The target is the heterocyst frequency control protein PatD, from Nostocaceae.

Target sequence: MLEVNNLFNQIERCSYLKTAQTDNKNIEALADTWNNYLKTLHEAIAESNTAKQIAQRDYEKVQALAIAWEKQMQVALTNSSEEEVRQALAHKQIYTARARQLKTLVERHIIHISTLKTQLAYWENQPYSQVS

Starting nanobody, numbered sequentially along the chain: QVQLVESGGGLVQPGGSLRLSCAASGFTFSEYDMNWVRQPPGKGLEWVSDIGSHSGEATYVDSVEGRFTIIRDNDKKMVYLQMTSLKTEDTAVYYCAKDDPDDDEPAFIHEGQGTQVTVSS

The two are predicted to dock like this:
């Protein structure tokens, strides 16, 4: 956020100087930096999407395990097996806690991707994005 | 056979630090998520943390977030739990566990012998 704003401020100053007879090489250098920053945003979005997909798949697997252990607990209750109930409950609780944290991780990735896409859309529509 | 050997536990004062180690063998370590679970005195097993095999991303139970760090070393087939700002509530036997999913049946958490952590003033 701060780095993008600092770059934008530099580009604004450079545009003002160009109007006041500035060196064209300086404007080109700033535009190149700007376009490289946009490329970095695209790469971060792609990486975050991959991380989100992995976390989502892990969440679904772990949630299915939590459900399976709940079913095992019901069987153990029917059989009146205290040891099997204790083991099934412990596993269900473990996978439930893991699933909750994986869901939070997926949601953090979703928010991060949304933030990056908003930043990218905003900066792609600035006048200086066409200099490359 | 799958073997998980925990070590590094001990007696420590509140606010102290410990690093637990887990040596793994008998499976393709890099393909499985690894977990830490703990059993406080007189209580059942509680999940503490995991670390993904592919993403390398870690998750933690809320009560240890910001204090514990799970680390994996695929070359050495080791999992670590770096614990800081320890509280008396962290007193437990700590186990590492392999994530053992089954497409058709529930998996059991693999337990080693565990390592005792005691946080006491």
């Amino acid at each position: 956020m701060l780095e993008v704003n600092n770059l934008f401020n530099q580009i604004e100053r450079c545009s003002y100087l160009k109007t006041a007879q500035t060196d064209n090489k300086n404007i080109e250098a700033l535009a190149d930096t700007w376009n490289n920053y946009l490329k970095t945003l695209h790469e971060a979005i792609a990486e975050s999407n991959t991380a989100k997909q992995i976390a989502q798949r892990d969440y679904e697997k772990v949630q299915a395990l939590a459900i399976a252990w709940e079913k095992q607990m019901q069987v153990a209750l029917t059989n009146s097996s205290e040891e099997e109930v204790r083991q099934a409950l412990a596993h269900k609780q473990i996978y439930t806690a893991r699933a909750r944290q994986l869901k939070t991780l997926v949601e953090r990735h979703i928010i991060h991707i949304s933030t990056l896409k908003t930043q990218l859309a905003y900066w792609e529509n600035q006048p200086y994005s066409q200099v490359s | 056979q799958v073997q998980l050997v925990e070590s590094g536990g001990g007696l420590v004062q509140p606010g102290g630090s410990l690093r637990l180690s887990c040596a793994a063998s008998g499976f393709t370590f890099s393909e499985y998520d690894m977990n830490w679970v703990r059993q406080p005195p007189g209580k059942g097993l509680e999940w503490v943390s995991d670390i993904g095999s592919h993403s390398g991303e870690a998750t933690y139970v809320d009560s240890v977030e910001g204090r514990f760090t799970i680390i994996r070393d695929n070359d050495k087939k080791m999992v670590y739990l770096q614990m800081t700002s320890l509280k008396t509530e962290d007193t437990a036997v700590y186990y590492c566990a392999k994530d053992d999913p089954d497409d058709d049946e529930p998996a059991f958490i693999h337990e080693g012998q565990g390592t005792q952590v005691t946080v006491s003033s």

All structures and effects on binding here are computed predictions, presumably reasonable guesses but not measurements.

## Mutant 1: Glu57→Tyr

In the starting design, our first template, binder Glu57 rests against target Leu105 and hydrogen-bonds to target His109. With tyrosine there, the predicted hold on the target is far looser. The mutant cannot be placed reliably, which suggests that the ring is a poor substitute for the carboxylate beside the histidine.

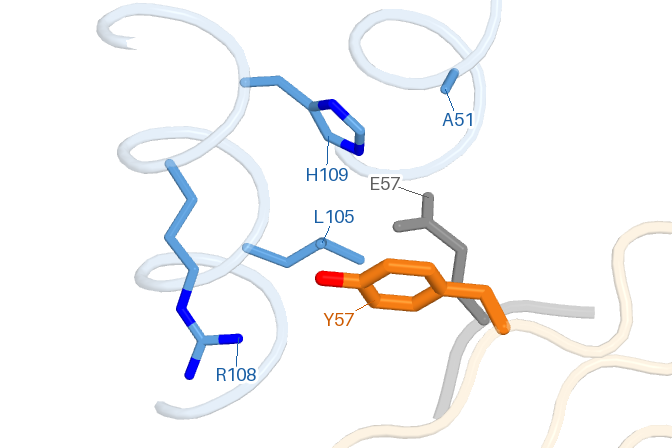
Glu57→Tyr, with the old side chain gray, the new one orange, and target Leu105, Arg108 and His109 blue. Each close-up shows one of several predicted models, with close polar atoms joined by dashes; a bond that most other predictions lack is treated as absent in the text.

## Mutant 2: Asp33→Val

Binder Asp33 lies near another negative charge, target Asp58. Valine here likely makes a poorer binder than the template, going by the prediction. It contacts Asp58, while binder Trp47 loses target Ala97. Removing a repulsion would ordinarily help, so the local contacts do not explain this.

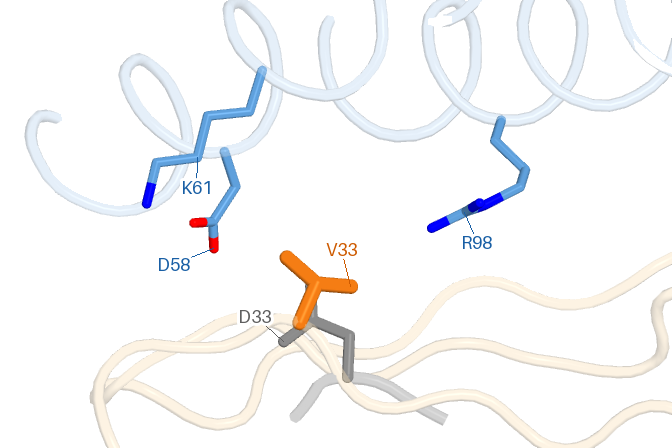
Asp33→Val, with target Asp58, Lys61 and Arg98.

## Mutant 3: Ala107→Tyr

Binder Ala107 only grazes target Trp69. Next to the template, the tyrosine mutant is predicted to bind far worse. No dependable complex emerges; perhaps the loop, with its present residues, cannot accommodate another ring.

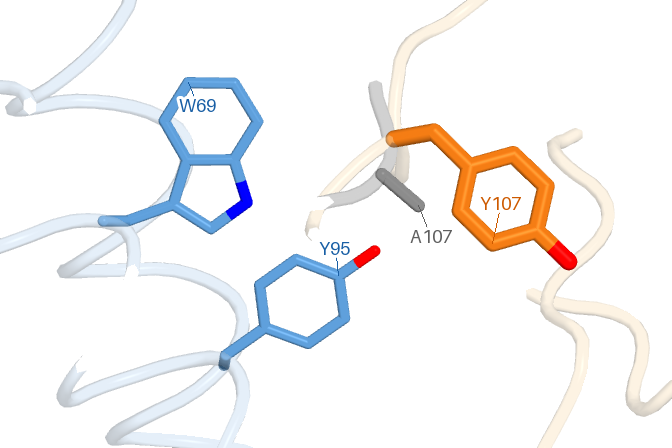
Ala107→Tyr laid onto the template's pose, with target Trp69 and Tyr95.

## Mutant 4: Asn35→Pro

Binder Asn35 lies against target Arg98 and hydrogen-bonds to it. For proline, the computed call is that binding is about flat, and the template stays. Proline hardly reaches the arginine and cannot make that hydrogen bond, so the bond seems dispensable.

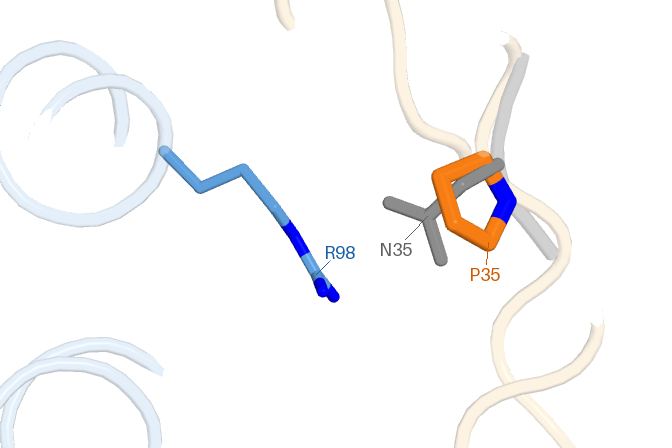
Asn35→Pro beside target Arg98.

## Mutant 5: Asn35→Trp

If the same binder asparagine, bonded to target Arg98, becomes tryptophan, binding is expected to be much poorer. The binder's placement becomes uncertain. Since proline is tolerated, excess bulk is a likelier cause than the missing hydrogen bond.

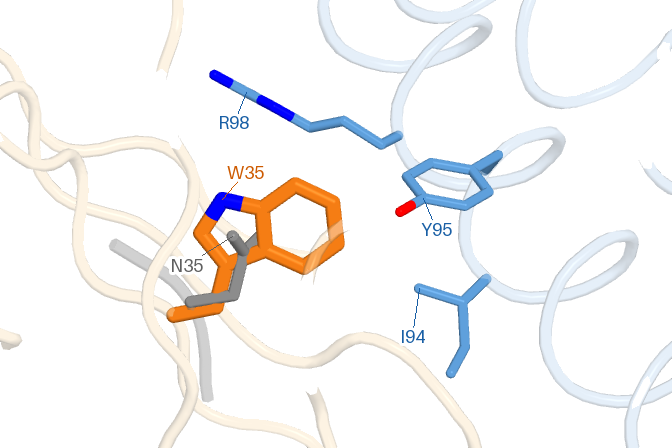
Asn35→Trp, with target Ile94, Tyr95 and Arg98.

## Mutant 6: Asp99→His

Binder Asp99 forms a salt bridge with target Arg98. Changing it to histidine leaves the modelled hold far looser, with no trustworthy arrangement of the chains. Histidine is larger and mostly neutral, so it presumably cannot replace the acid as the arginine's partner.

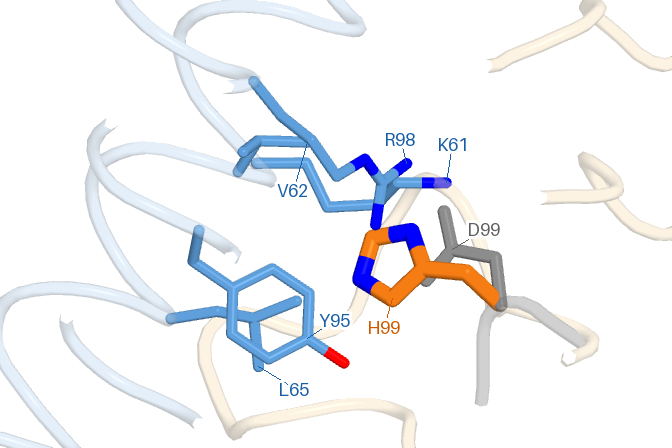
Asp99→His laid onto the template's pose, with target Leu65, Tyr95 and Arg98.

## Mutant 7: Pro106→Trp

Binder Pro106 nestles against target Ala68 and Trp69. Tryptophan here is predicted to make a much poorer binder than the template. There is no reliable complex to inspect, but the change may both crowd this spot and remove a useful backbone restraint.

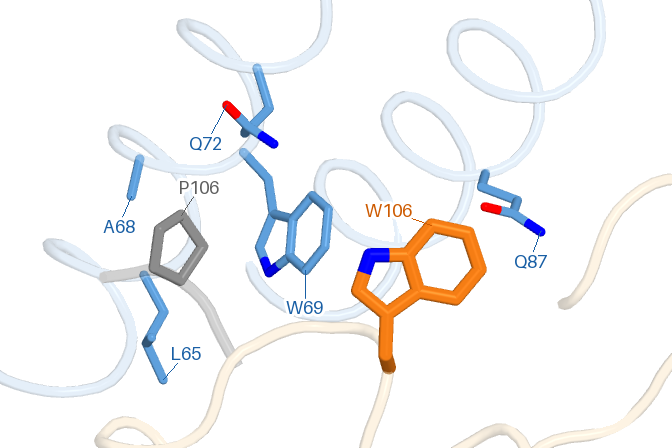
Pro106→Trp laid onto the template's pose, with target Ala68, Trp69 and Gln72.

## Mutant 8: Glu57→Ile

Binder Glu57 touches target Leu105 and hydrogen-bonds to target His109. Compared with the template, the isoleucine mutant is computed to bind far worse, and its position on the target is unresolved. Isoleucine might suit the leucine, but its side chain offers the histidine no hydrogen bond.

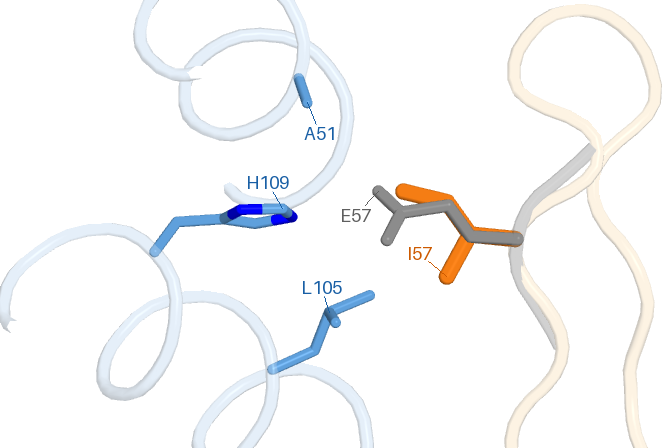
Glu57→Ile laid onto the template's pose, with target Ala51, Leu105 and His109.

## Mutant 9: Ala107→Gly

Glycine removes the methyl of binder Ala107, a residue that just brushes target Trp69. The call is that predicted binding is up, and this mutant becomes the template. Gly107 makes only glancing contact with target His91, too little to explain the gain. Added backbone freedom may let the loop settle more comfortably.

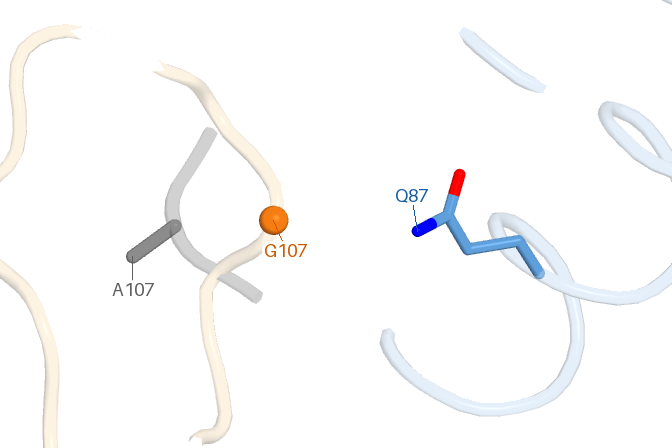
Ala107→Gly near target Gln87, with the old binder laid onto the new pose.

## Mutant 10: Phe108→Lys

Binder Phe108 leans on target Trp69. If it becomes lysine, binding is expected to be better, and the change joins Gly107 in the template. Lys108 only skims target Trp69, Gln87 and His91, but binder Asp99 now lies against target Tyr95. The benefit may be indirect, with removal of the ring letting the loop reseat.

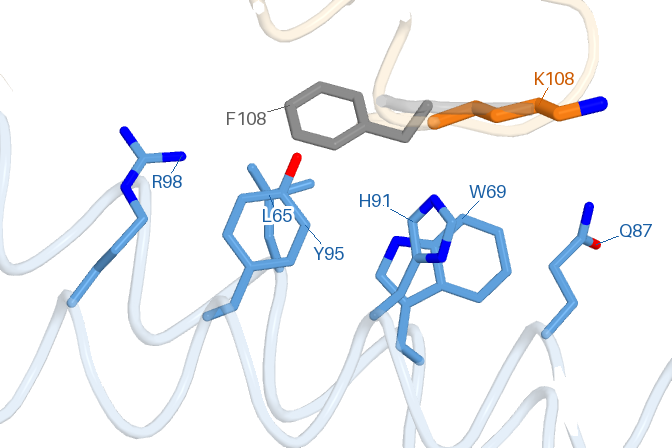
Phe108→Lys, with target Trp69, Gln87, His91 and Tyr95.

## Mutant 11: Glu57→Tyr

In the new template, binder Glu57 still meets target Leu105 and His109. Tyrosine makes the predicted hold looser. It contacts target Ile54, Asp58, Leu102 and Leu105 and hydrogen-bonds to Asp58, but the His109 bond goes and binder Thr59 loses Leu105. Broader contact apparently does not repay those losses.

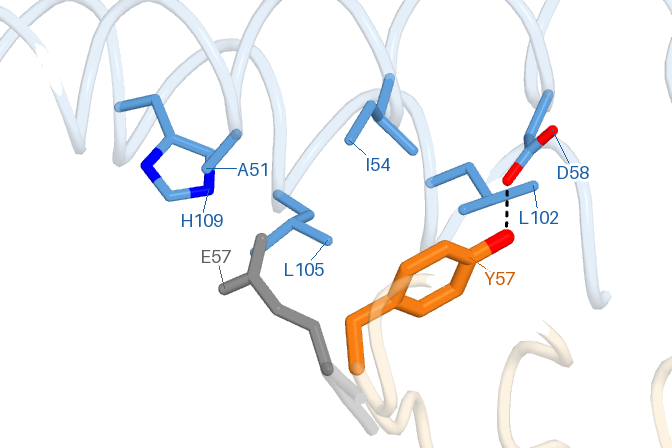
Glu57→Tyr, with target Ile54, Asp58, Leu102, Leu105 and His109.

## Mutant 12: Asp33→Val

Binder Asp33 remains close to the like-charged target Asp58. Next to this template, the valine mutant is predicted to bind far worse. Valine touches Asp58, and binder Ser53 gains hydrogen bonds to target Arg57 and Asp58. However, binder Asn35 loses its bond to target Arg98, and binder Trp47 and Thr59 lose target Ala97 and Leu105, respectively. Both Val33 mutants lose the Ala97 contact, hinting at an unfavorable shift of the binder.

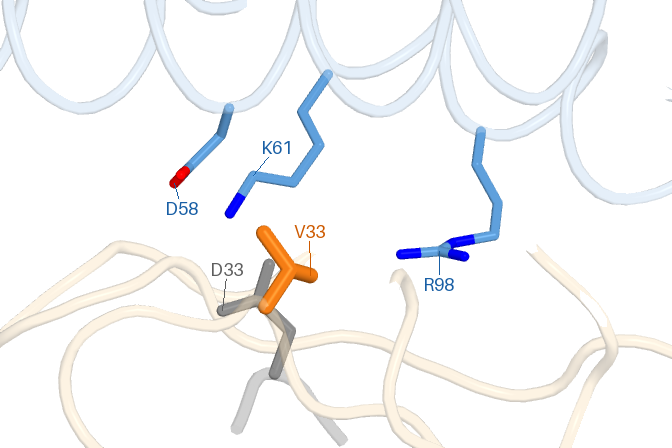
Asp33→Val near target Asp58, Lys61 and Arg98.

## Mutant 13: Asp99→Ile

Binder Asp99 now touches and hydrogen-bonds to target Tyr95, besides pairing with target Arg98. For isoleucine, computed binding is sharply down, and no convincing complex forms. A hydrocarbon side chain can make neither polar interaction, which probably accounts for the loss.

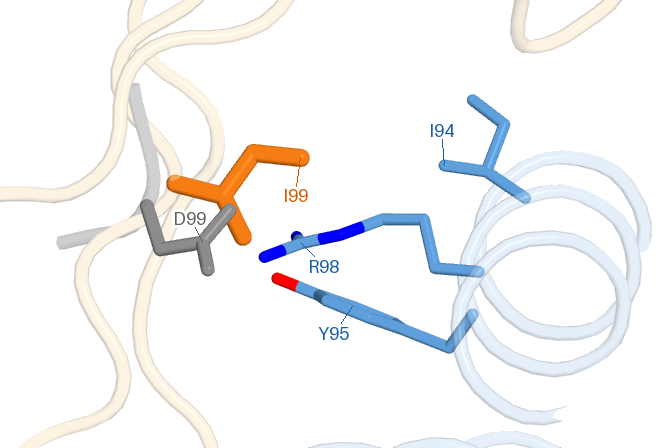
Asp99→Ile laid onto the template's pose, with target Ile94, Tyr95 and Arg98.

## Mutant 14: Glu57→Val

If binder Glu57, which spans target Leu105 and His109, becomes valine, binding is expected to be poorer. Valine scarcely reaches Leu105 and drops the His109 bond. Binder Glu65 gains a salt bridge to target Arg108, but binder Asn35 loses its bond to target Arg98 and binder Thr59 leaves target Gln101. Every replacement tried at 57 points to the value of glutamate's reach and polar tip.

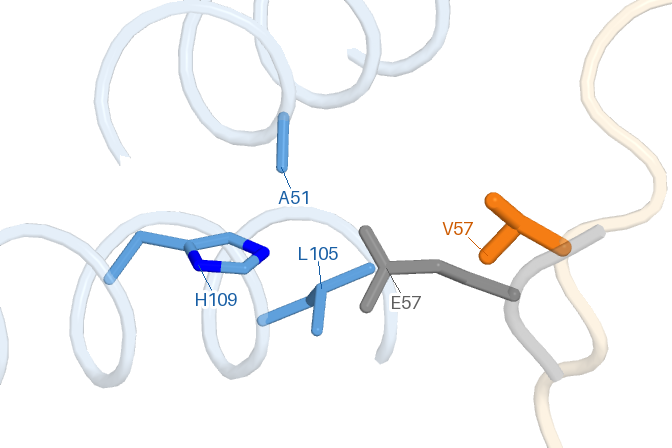
Glu57→Val, with target Ala51, Leu105 and His109.

## Mutant 15: Ile109→Val

Binder Ile109 sits against target His91, Ile94 and Tyr95, with a backbone hydrogen bond to His91. Trimming it to valine makes the modelled hold far looser and leaves the binding geometry in doubt. Valine is just one carbon smaller, so filling this patch seems important.

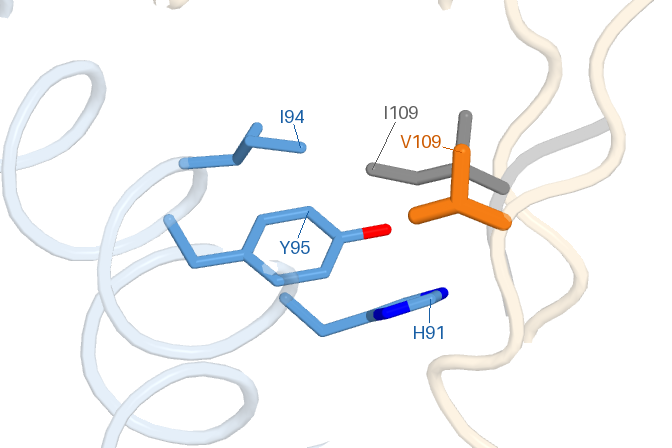
Ile109→Val, with target His91, Ile94 and Tyr95.

## Mutant 16: Asp99→Gln

Binder Asp99 engages both target Tyr95 and Arg98. Glutamine here is predicted to make a poorer binder than the template. It stays against Tyr95 but loses the hydrogen bond and salt bridge, while binder Glu65 pairs with target Arg108. Taken with histidine and isoleucine, this suggests that the site needs a compact, negatively charged side chain.

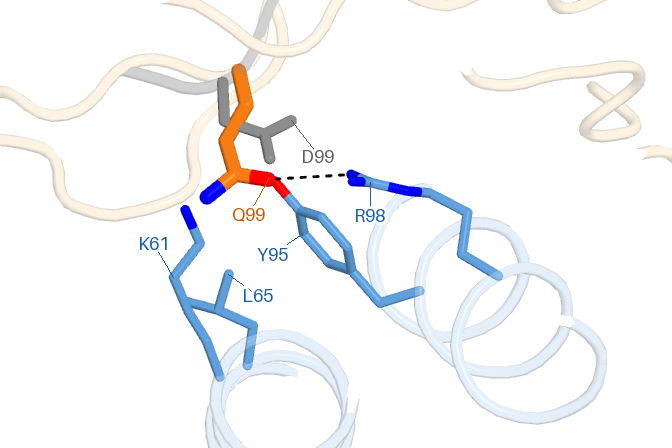
Asp99→Gln, with target Lys61, Leu65, Tyr95 and Arg98.

## Mutant 17: Gly107→Tyr

Binder Gly107 makes a backbone hydrogen bond to target Tyr95. The tyrosine mutant is computed to bind about as well as the template, so glycine stays. Tyr107 keeps that bond, adds a backbone bond to target Trp69 and contacts target Leu65. Binder Leu45 gains target Ile94, and binder Pro106 gains target Ala68 and Trp69, but binder Asp50 loses its salt bridge to target Arg98, perhaps cancelling the gains. This sequence differs from mutant 3 only at 108, so tolerance of tyrosine appears to depend on that neighbor.

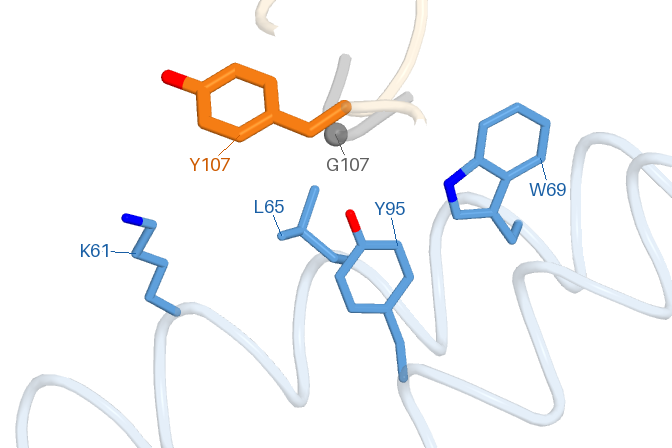
Gly107→Tyr, with target Leu65, Trp69 and Tyr95.

## Mutant 18: Thr59→Asn

Binder Thr59 rests on target Gln101 and Leu105. For asparagine, predicted binding is steeply down, and the binder has no well-defined position. Asparagine is more polar and lacks threonine's methyl, which probably suits the leucine.

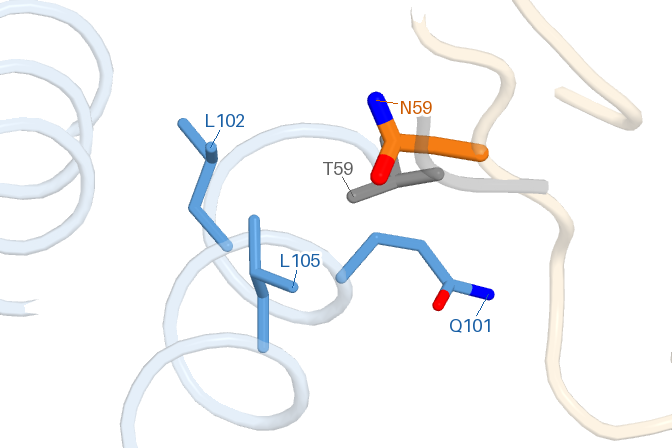
Thr59→Asn, with target Gln101, Leu102 and Leu105.

## The best design

The best design carries Ala107→Gly + Phe108→Lys. It is predicted to bind far better than the start, with moderate confidence in the modelled interface.

Final sequence: QVQLVESGGGLVQPGGSLRLSCAASGFTFSEYDMNWVRQPPGKGLEWVSDIGSHSGEATYVDSVEGRFTIIRDNDKKMVYLQMTSLKTEDTAVYYCAKDDPDDDEPGKIHEGQGTQVTVSS

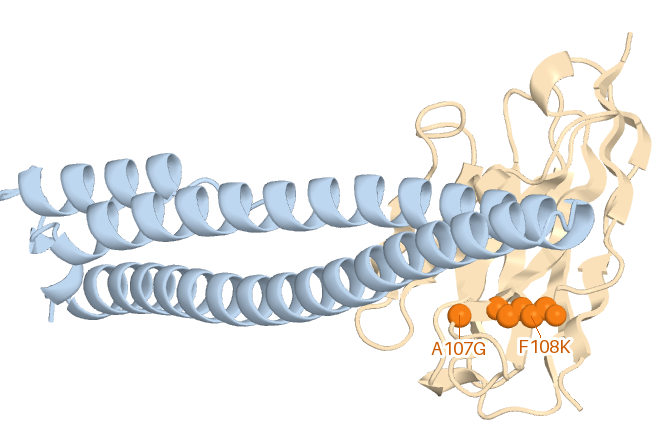
The final complex, with the target pale blue, the binder pale orange, and Ala107→Gly + Phe108→Lys as orange spheres.

## What PatD wants from a binder

The predictions favor acids facing target Arg98, supplied by binder Asp50 and Asp99, with the latter also bonding to target Tyr95. They favor glutamate at binder 57 for target His109, threonine at 59 against target Gln101 and Leu105, and isoleucine at 109 against target His91, Ile94 and Tyr95. Binder Trp47 covers the helix from target Ile94 to Gln101, and binder Asp62 pairs with target Arg100, though these two, like Asp50, are untested.

In the binder loop, glycine at 107 and lysine at 108 are favored, apparently for how they let neighboring residues sit, and tyrosine at 107 is tolerated beside that lysine. The predictions argue against neutralizing binder 57 or 99, putting tryptophan at 35 or 106, shortening Ile109, or using asparagine at 59. They also disfavor valine at 33, even though it removes an apparent charge clash.